Tuning a nanobody against a methylated-DNA--[protein]-cysteine S-methyltransferase

An arginine stands out at this site, a long, charged side chain on a helix in a neighborhood rich in phenylalanines. It belongs to the target, a methylated-DNA--[protein]-cysteine S-methyltransferase from an unclassified Candidatus Omnitrophota organism. All structures and binding verdicts here came from computation, with nothing measured at the bench.

Target sequence: MFEVPQQPVFFDFVKTPFGVFRIGATQTGVASIDFPRRWRVPKFRDKATRQVRGILKRTKDYLKYFSSRKSSPRNEPQIDWHFFTSFEERILRTLKKVPSGSVISYSALAKRAGIPRGARAVGNALNRNPIPILIPCHRVIRKNQDLGGYRMGHHWKQKLLKLEGFEVKV

Starting nanobody: QVQLVESGGGLVQAGGSLRLSCAASGITFSIADLAWYRQDPGKQRALVARIDSLGITDYDDSVKGRFTISRDNAKNTVHLQMNSLKPEDTAVYYCNAKEGFRRGIYWGQGTQVTVSS

The predicted pose of the binder on its target:
């Protein structure tokens, strides 16, 4: 086993019907997706290798397709898992298996991930997810269709679920 | 400011024991992955042992049964108990902490372990 070198994060921006997202990637994969706000978009982008530019392009295409098609795109960019703890990775990889249009409770996700009494810890991990949409933390709700929390706010969670065809109870 | 401070290294005869300690500050220790790495001259750092926030451990095959990693979340410390030391265990040992979503991967300064035959 060998040390993984610290990898710089390269950022880019993508226009979608929801607004301008900021995306971040490393040589290994997507590192962040930041929801639209008033970005200070630099005139000159960071120098990025061909590998990183490819990941950023796939991420842009993914977000454009997702926001326009109301379904999960086929060509998902790879995720850089390097900075995730083992616990976070276990939860988030399990969550990625929940398809568009479906939801799962916090307790059911914890059980599926092999941590049956970990619903509160799952909620904390989801609240810190730096790669929303691609890692679909918006699909995790409380029992009886109560939305629960969402780091980006309830309006975004409702919007994403409605886009995916899930009717949200107020 | 994040700091990882190792201690407990030194010179020991083969068959002896050492206990490495790493005191962490400036991180959310209880949710972090913690690890010990070793570095041989001219080589990349190699994982020796790690322990996650649930207490689940993983060891390099060469140290299984001899080394034990542990964490004390109340004191923000991680330890490596090194028993039945061999000359091949001679290296600089580094404390490592990974905070996950906060993008923090931190290293200590290293502590020398030297095992004489």
């Amino acid at each position: 086993m060998f040390e993984v070198p610290q990898q710089p994060v390269f950022f880019d921006f993508v226009k979608t019907p929801f607004g301008v997202f900021r995306i971040g990637a490393t040589q290994t994969g997507v590192a962040s997706i930041d929801f639209p706000r008033r970005w200070r978009v630099p005139k000159f982008r960071d120098k990025a290798t061909r590998q990183v530019r490819g990941i950023l392009k796939r991420t842009k295409d993914y977000l454009k397709y997702f926001s326009s098609r109301k379904s999960s795109p086929r060509n998902e960019p790879q995720i850089d898992w390097h900075f995730f703890t083992s616990f976070e990775e276990r939860i988030l990889r399990t969550l990625k298996k929940v398809p568009s249009g479906s939801v799962i409770s916090y307790s059911a996700l914890a059980k599926r991930a092999g941590i049956p009494r970990g619903a509160r810890a799952v909620g904390n991990a989801l609240n810190r997810n730096p790669i929303p949409i691609l890692i679909p933390c918006h699909r995790v709700i409380r029992k009886n269709q109560d939305l629960g929390g969402y780091r980006m706010g309830h309006h975004w969670k409702q919007k994403l679920l409605k886009l995916e065809g899930f009717e949200v109870k107020v | 400011q994040v700091q990882l401070v190792e201690s407990g290294g030194g010179l020991v005869q083969a068959g002896g024991s050492l206990r490495l300690s790493c005191a962490a500050s400036g991180i959310t220790f209880s949710i972090a992955d913690l690890a010990w790495y070793r570095q041989d001259p001219g080589k990349q750092r190699a994982l020796v042992a790690r322990i996650d926030s649930l207490g689940i451990t993983d060891y390099d095959d060469s140290v299984k049964g001899r080394f034990t990693i542990s964490r004390d979340n109340a004191k923000n410390t991680v330890h490596l108990q090194m028993n039945s030391l061999k000359p091949e265990d001679t290296a600089v040992y580094y404390c490592n902490a990974k905070e996950g979503f906060r993008r923090g991967i931190y290293w200590g300064q290293g502590t020398q372990v030297t095992v004489s035959s």

Numbering is sequential along each chain, with no antibody scheme applied. Every mutation was in the binder, and each mutant was compared with its parent, the best design up to that point. Initially, the binder's CDR3 lay across the target's His82 to Glu88 stretch and reached that arginine, Arg128, while CDR1 met the target's Thr85 and Ser86.

With G100S in CDR3, the binder's predicted hold on the target loosened. Gly100 had shared a backbone hydrogen bond with the target's Phe83, and the mutant could not be placed reliably. Glycine allows backbone angles that other residues resist, which may have mattered in this loop arrangement.

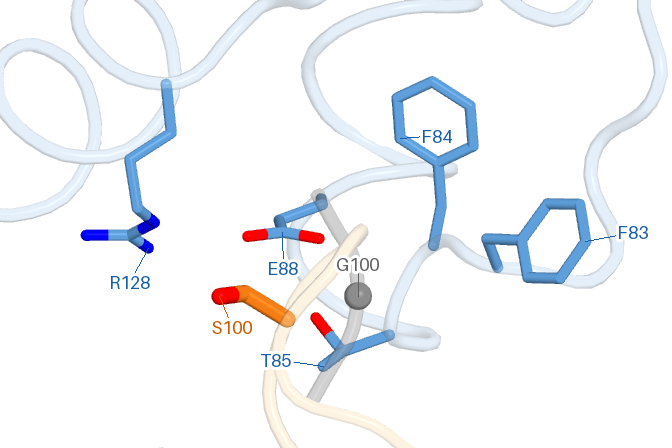
G100S near target Phe83 and Arg128, with the old side chain gray, the new one orange and target residues blue. Throughout, dashed lines are the polar contacts of just the one model drawn; only those that persist from model to model count as bonds in the text.

The predicted effect of F101I, also in CDR3, was an improvement. The smaller isoleucine gave up the target's Leu92, Ala125 and Asn129 but still touched Phe84, Glu88, Arg128 and Pro130. Its backbone now hydrogen-bonded to Phe83 and Glu88, and the binder's Asp52 gained a salt bridge to target Arg90. These polar contacts plausibly outweighed the lost ring, and the mutant became the parent.

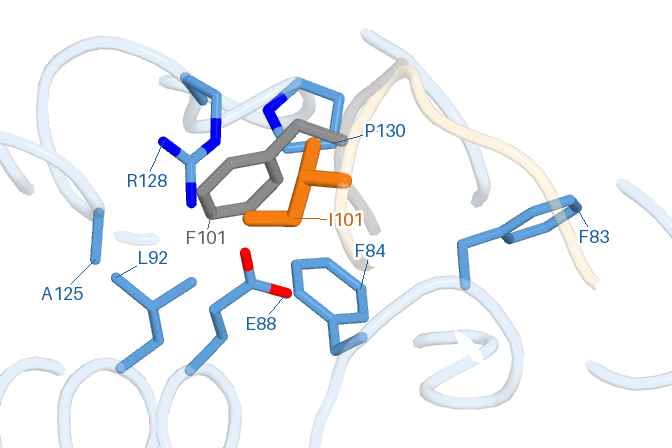
F101I among target Phe83, Phe84, Glu88, Arg128 and Pro130.

Set against that parent, R102P was far inferior in predicted binding. The binder's Arg102, in CDR3, had hydrogen-bonded to the backbone of target Arg128, although it sat near the like-charged target Arg151. Proline cannot donate that bond and stiffens the loop, but with no trustworthy pose the cause stayed uncertain.

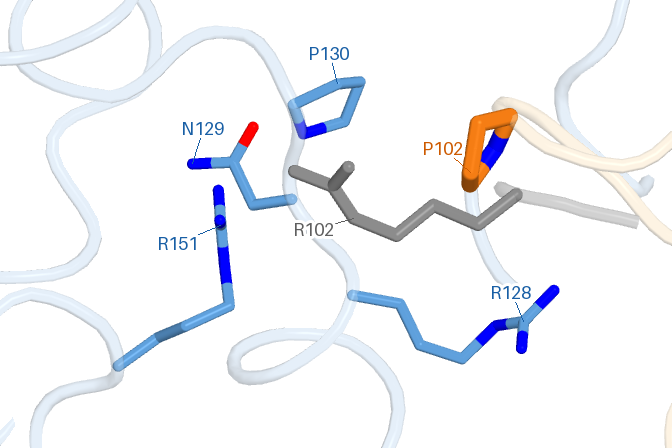
R102P beside target Arg128, Pro130 and Arg151.

For L54I in CDR2 plus K98F in CDR3, the computed verdict was strongly unfavorable. Leu54 had rested against the target's Phe87, and Lys98 had hydrogen-bonded to the target backbone at His82 and Phe84. A phenyl ring cannot replace a lysine amine, though the pair gave no dependable pose and the blame could not be divided.

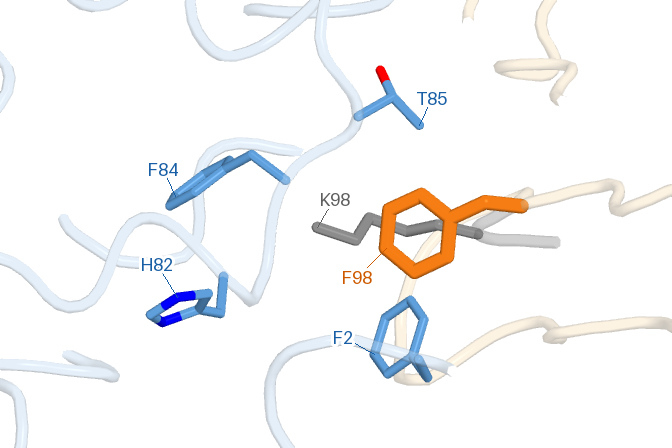
K98F near target His82, Phe84 and Thr85.

E99A together with R102P, both in CDR3, was predicted to be highly beneficial. Ala99 only grazed the target's Thr85, as Glu99 had, and Pro102 made no lasting contact. The binder shifted, losing the bridge to target Arg90 and Ile101's contacts with target Phe84 and Glu88. In exchange, framework Tyr37 and Arg45 met the target's Glu3, with Arg45 pairing backbone to backbone. Since R102P alone had fared badly, removing Glu99 evidently mattered alongside the proline, though E99A was never tried alone. Both mutations were carried forward.

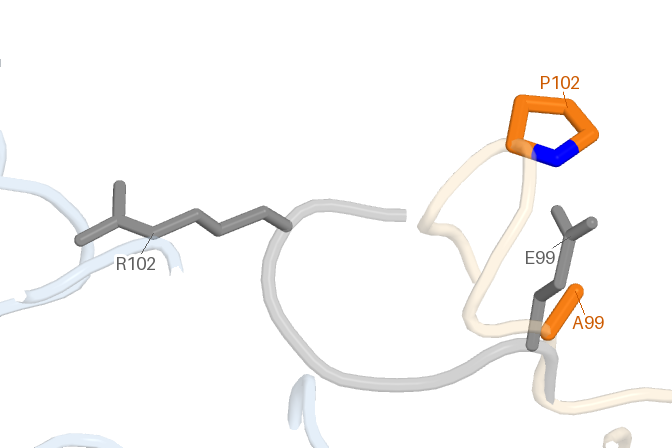
E99A and R102P with the old binder laid onto the new pose and no target residue close enough to draw.

Once A99Q was present, the modelled grip loosened greatly. Glutamine also just brushed the target's Thr85, but the binder's Arg45 lost its backbone bond and salt bridge to target Glu3. New contacts with target Ser86 and Met1 did not compensate. A long side chain here may have disturbed the binder's seating indirectly.

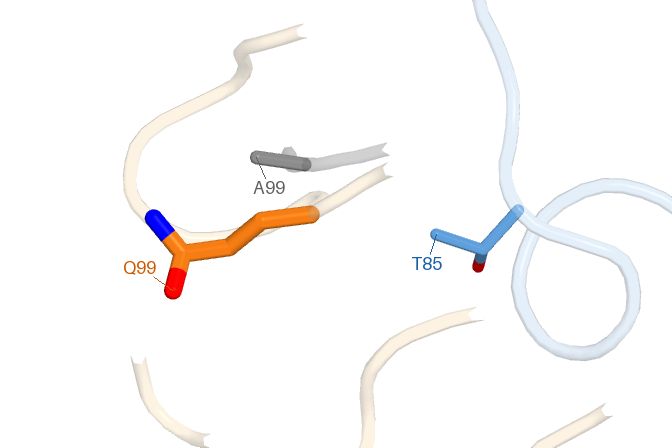
A99Q next to target Thr85.

The effect of R50K with D52E, both in CDR2, was a large reduction in predicted binding. Neither arginine nor lysine at 50 held a target contact. The longer Glu52 pressed more closely on the target's Ser86, yet the binder's Arg45 again let go of target Glu3. Both swaps preserved charge, so shape probably mattered, but neither was isolated.

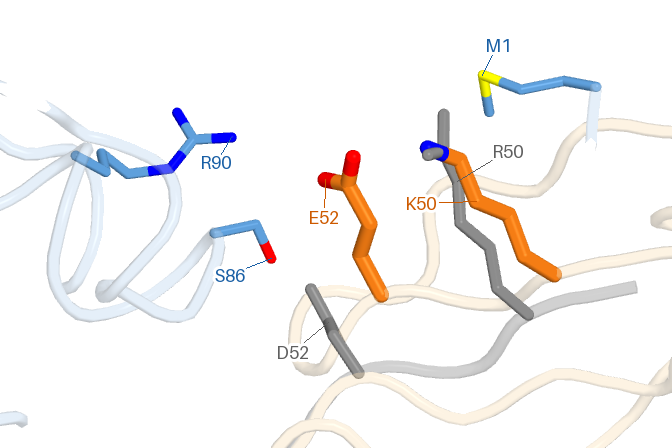
R50K and D52E with target Met1, Ser86 and Arg90.

The L54Y mutant was computed to bind far less well than the parent. Tyrosine kept leucine's contact with the target's Phe87 and added Arg90 and Ile115. However, the pose moved, and framework Tyr37 and Arg45 lost contacts with target Glu3. The bigger ring seemed to buy local contact at the expense of the overall fit.

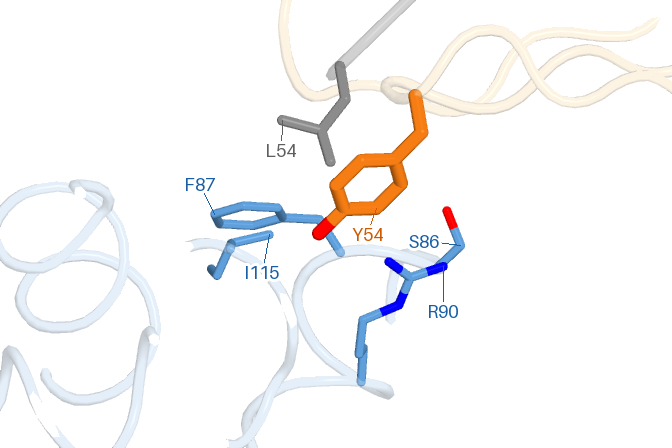
L54Y among target Phe87, Arg90 and Ile115.

Looking at G100D, the predicted verdict was heavily unfavorable. Gly100 had by now only skimmed the target's Thr85, Glu88 and Arg128. Aspartate sat against Thr85 and Glu88, putting acid beside acid. Repulsion likely contributed to the ensuing shift, which cost framework contacts with target Phe2 and Glu3.

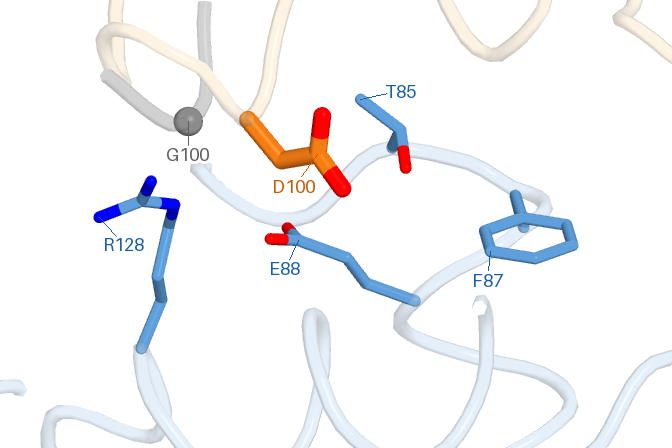
G100D beside target Thr85, Glu88 and Arg128.

For predicted binding, R103K in CDR3 was very detrimental. Arg103 had formed a salt bridge with the target's Glu88, hydrogen-bonded to the backbone of Phe83 and Arg128, and leaned on Pro130. Lysine kept only the Glu88 and Phe83 links, and binder contacts with target Met1, Glu3 and Phe87 also suffered. Arginine's broad, flat head apparently spanned partners that a single amine could not.

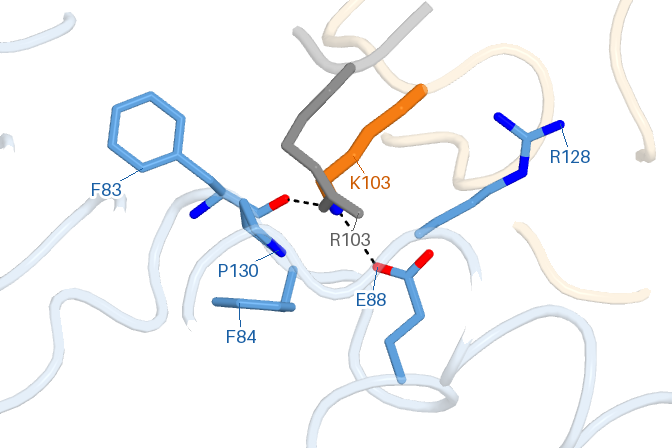
R103K among target Phe83, Glu88, Arg128 and Pro130.

With G100E in place, the predicted hold weakened sharply. The glycine's light contacts gave way to a complex that could not be modelled with confidence. As with aspartate, a negative charge near the target's Glu88 was a plausible cause.

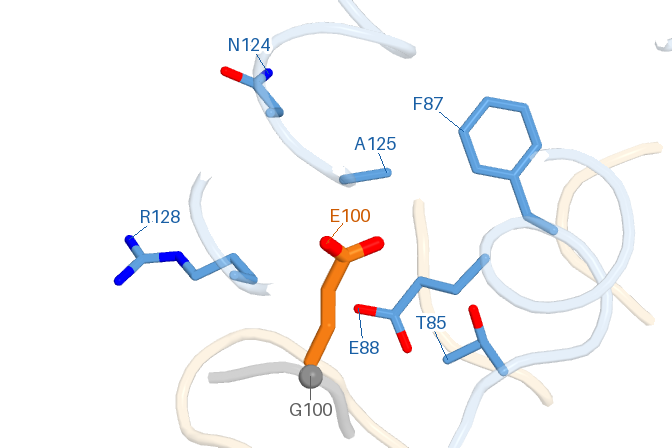
G100E near target Thr85, Glu88 and Arg128.

The computed effect of K98S was a steep reduction. Lys98 had hydrogen-bonded to the backbone of the target's His82 and lain along Phe84. No reliable pose emerged, but serine was presumably too short for either job.

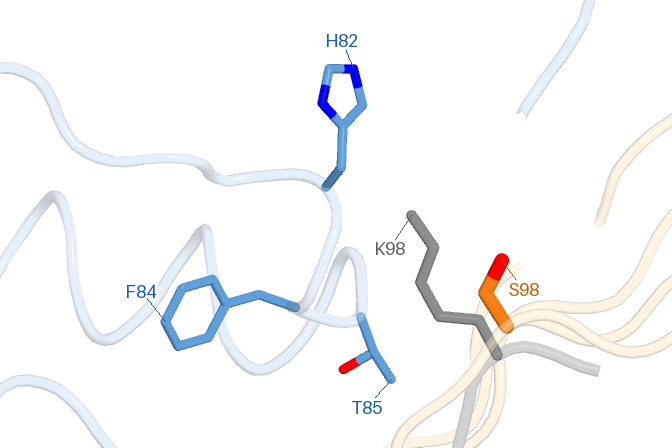
K98S beside target His82, Phe84 and Thr85.

Against the parent, A99T was essentially indistinguishable in predicted binding. Threonine added a faint touch of the target's Phe83 to alanine's marginal contact with Thr85. This suggested that a short side chain was tolerated here, and the parent kept Ala99.

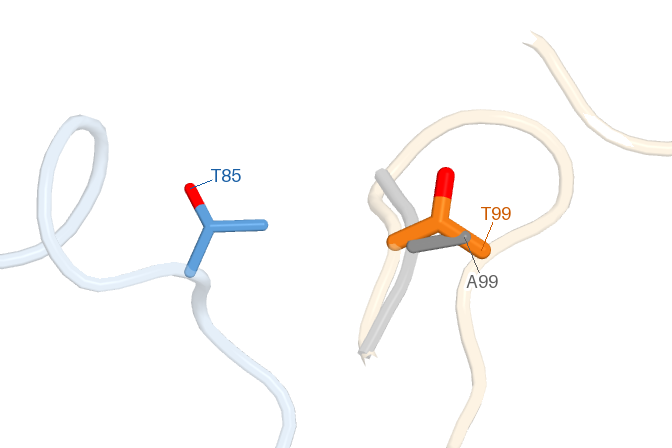
A99T next to target Thr85.

For D33Y in CDR1, the modelled verdict was decidedly unfavorable. Asp33 had nestled against the target's Thr85 and Ser86, hydrogen-bonding to both the backbone and side chain of Ser86. A bulky tyrosine probably could not reproduce that fit, and the mutant found no convincing placement.

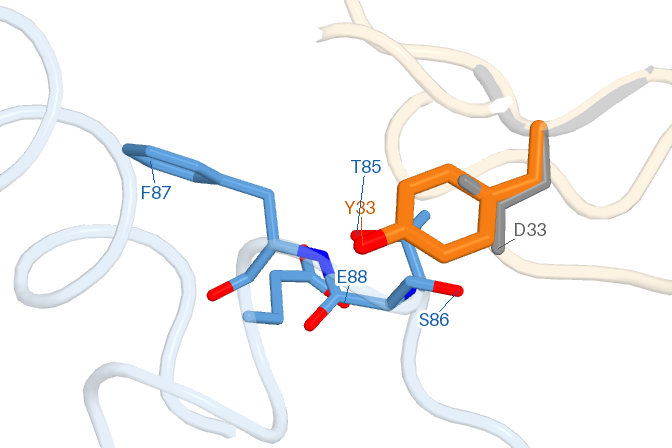
D33Y overlaid on the parent's pose, near target Thr85, Ser86 and Phe87.

R50S combined with R103L was expected to be severely detrimental. Arg50 had no persistent target partner, whereas leucine at 103 removed the group that bonded to target Phe83, Glu88 and Arg128. That made R103L the likelier culprit, although the pair was not separated and its pose was uncertain.

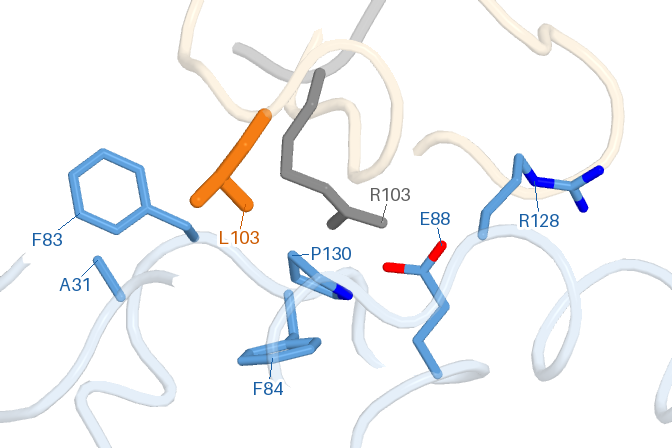
R103L among target Phe83, Glu88, Arg128 and Pro130.

With G100S introduced into the current parent, the predicted hold tightened. Serine hydrogen-bonded to the target's Arg128, which glycine had only skimmed. The same mutation had hurt the starting design, where Gly100 was bonded to target Phe83. After the changes at 99, 101 and 102, the position apparently had room for a small, neutral hydroxyl. This mutant became the parent.

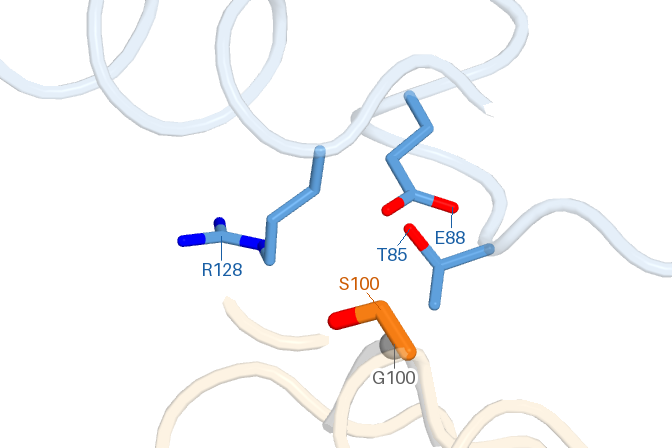
G100S beside target Thr85, Glu88 and Arg128.

The effect of S100E with R103P was a major drop in predicted binding. The pair replaced the serine bonded to target Arg128 and the arginine bridged to target Glu88, and no credible pose remained. Either could have sufficed, given the earlier results at both positions.

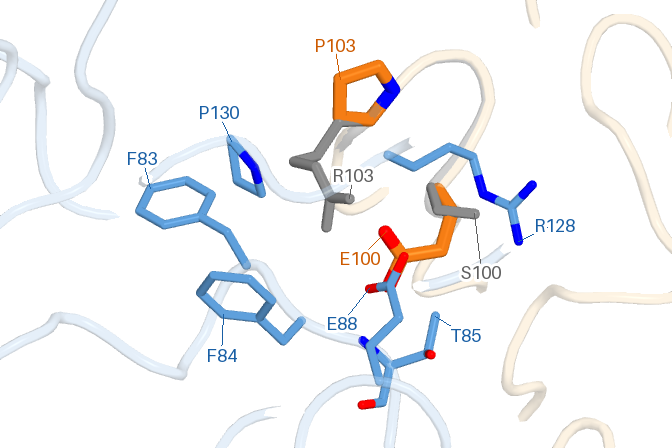
S100E and R103P overlaid on the parent's pose, near target Phe83, Glu88 and Arg128.

Compared with the parent, the mutant carrying I101F and P102R was predicted to be far inferior. Ile101 had lain against the target's Arg128, while Pro102 had no regular partner. Restoring both starting residues left the placement unresolved. They may have suited only the earlier loop arrangement, but the contacts did not settle this.

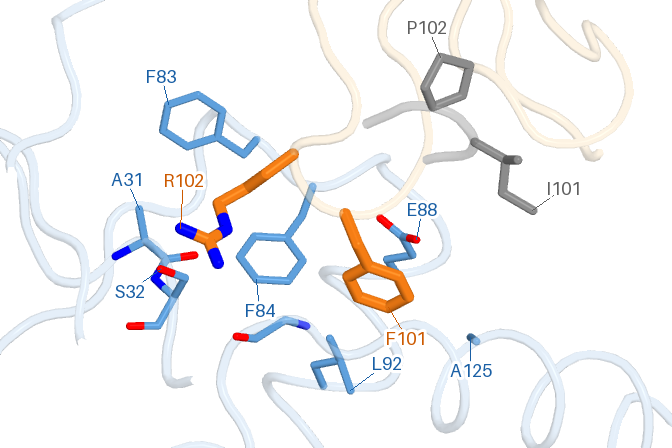
I101F and P102R overlaid on the parent's pose, near target Phe84, Glu88 and Pro130.

The best design overall carried E99A, G100S, F101I and R102P. It had a confidently modelled interface and was predicted to bind far better than the start.

Final nanobody: QVQLVESGGGLVQAGGSLRLSCAASGITFSIADLAWYRQDPGKQRALVARIDSLGITDYDDSVKGRFTISRDNAKNTVHLQMNSLKPEDTAVYYCNAKASIPRGIYWGQGTQVTVSS

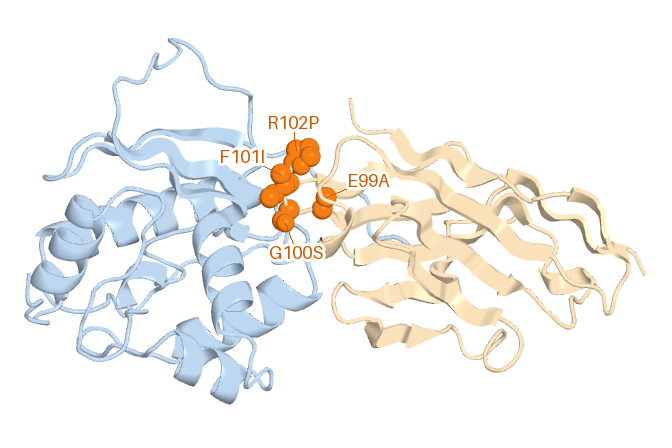
The final complex, with the target pale blue, the binder pale orange and side chains that differ from the start as orange spheres.

The predictions favored a binder that held both the target's central patch and its N-terminus. At the patch, that meant Asp33 for target Ser86, Leu54 against target Phe87, Lys98 reaching target His82 and Phe84, and Arg103 linking target Phe83, Glu88, Arg128 and Pro130. Target Arg128 was best met by a small hydroxyl at binder position 100 and isoleucine at 101, in a loop with a short residue at 99 and proline at 102. At the N-terminus, framework Tyr37, Arg45, Ala46, Leu47 and Trp107 held target Met1 to Glu3.

The predictions disfavored acids at 100, long side chains at 99, tyrosine at 33 or 54, shortening Lys98, and even lysine in place of Arg103. They also argued against extra local contact that came at the cost of the framework's hold on target Glu3.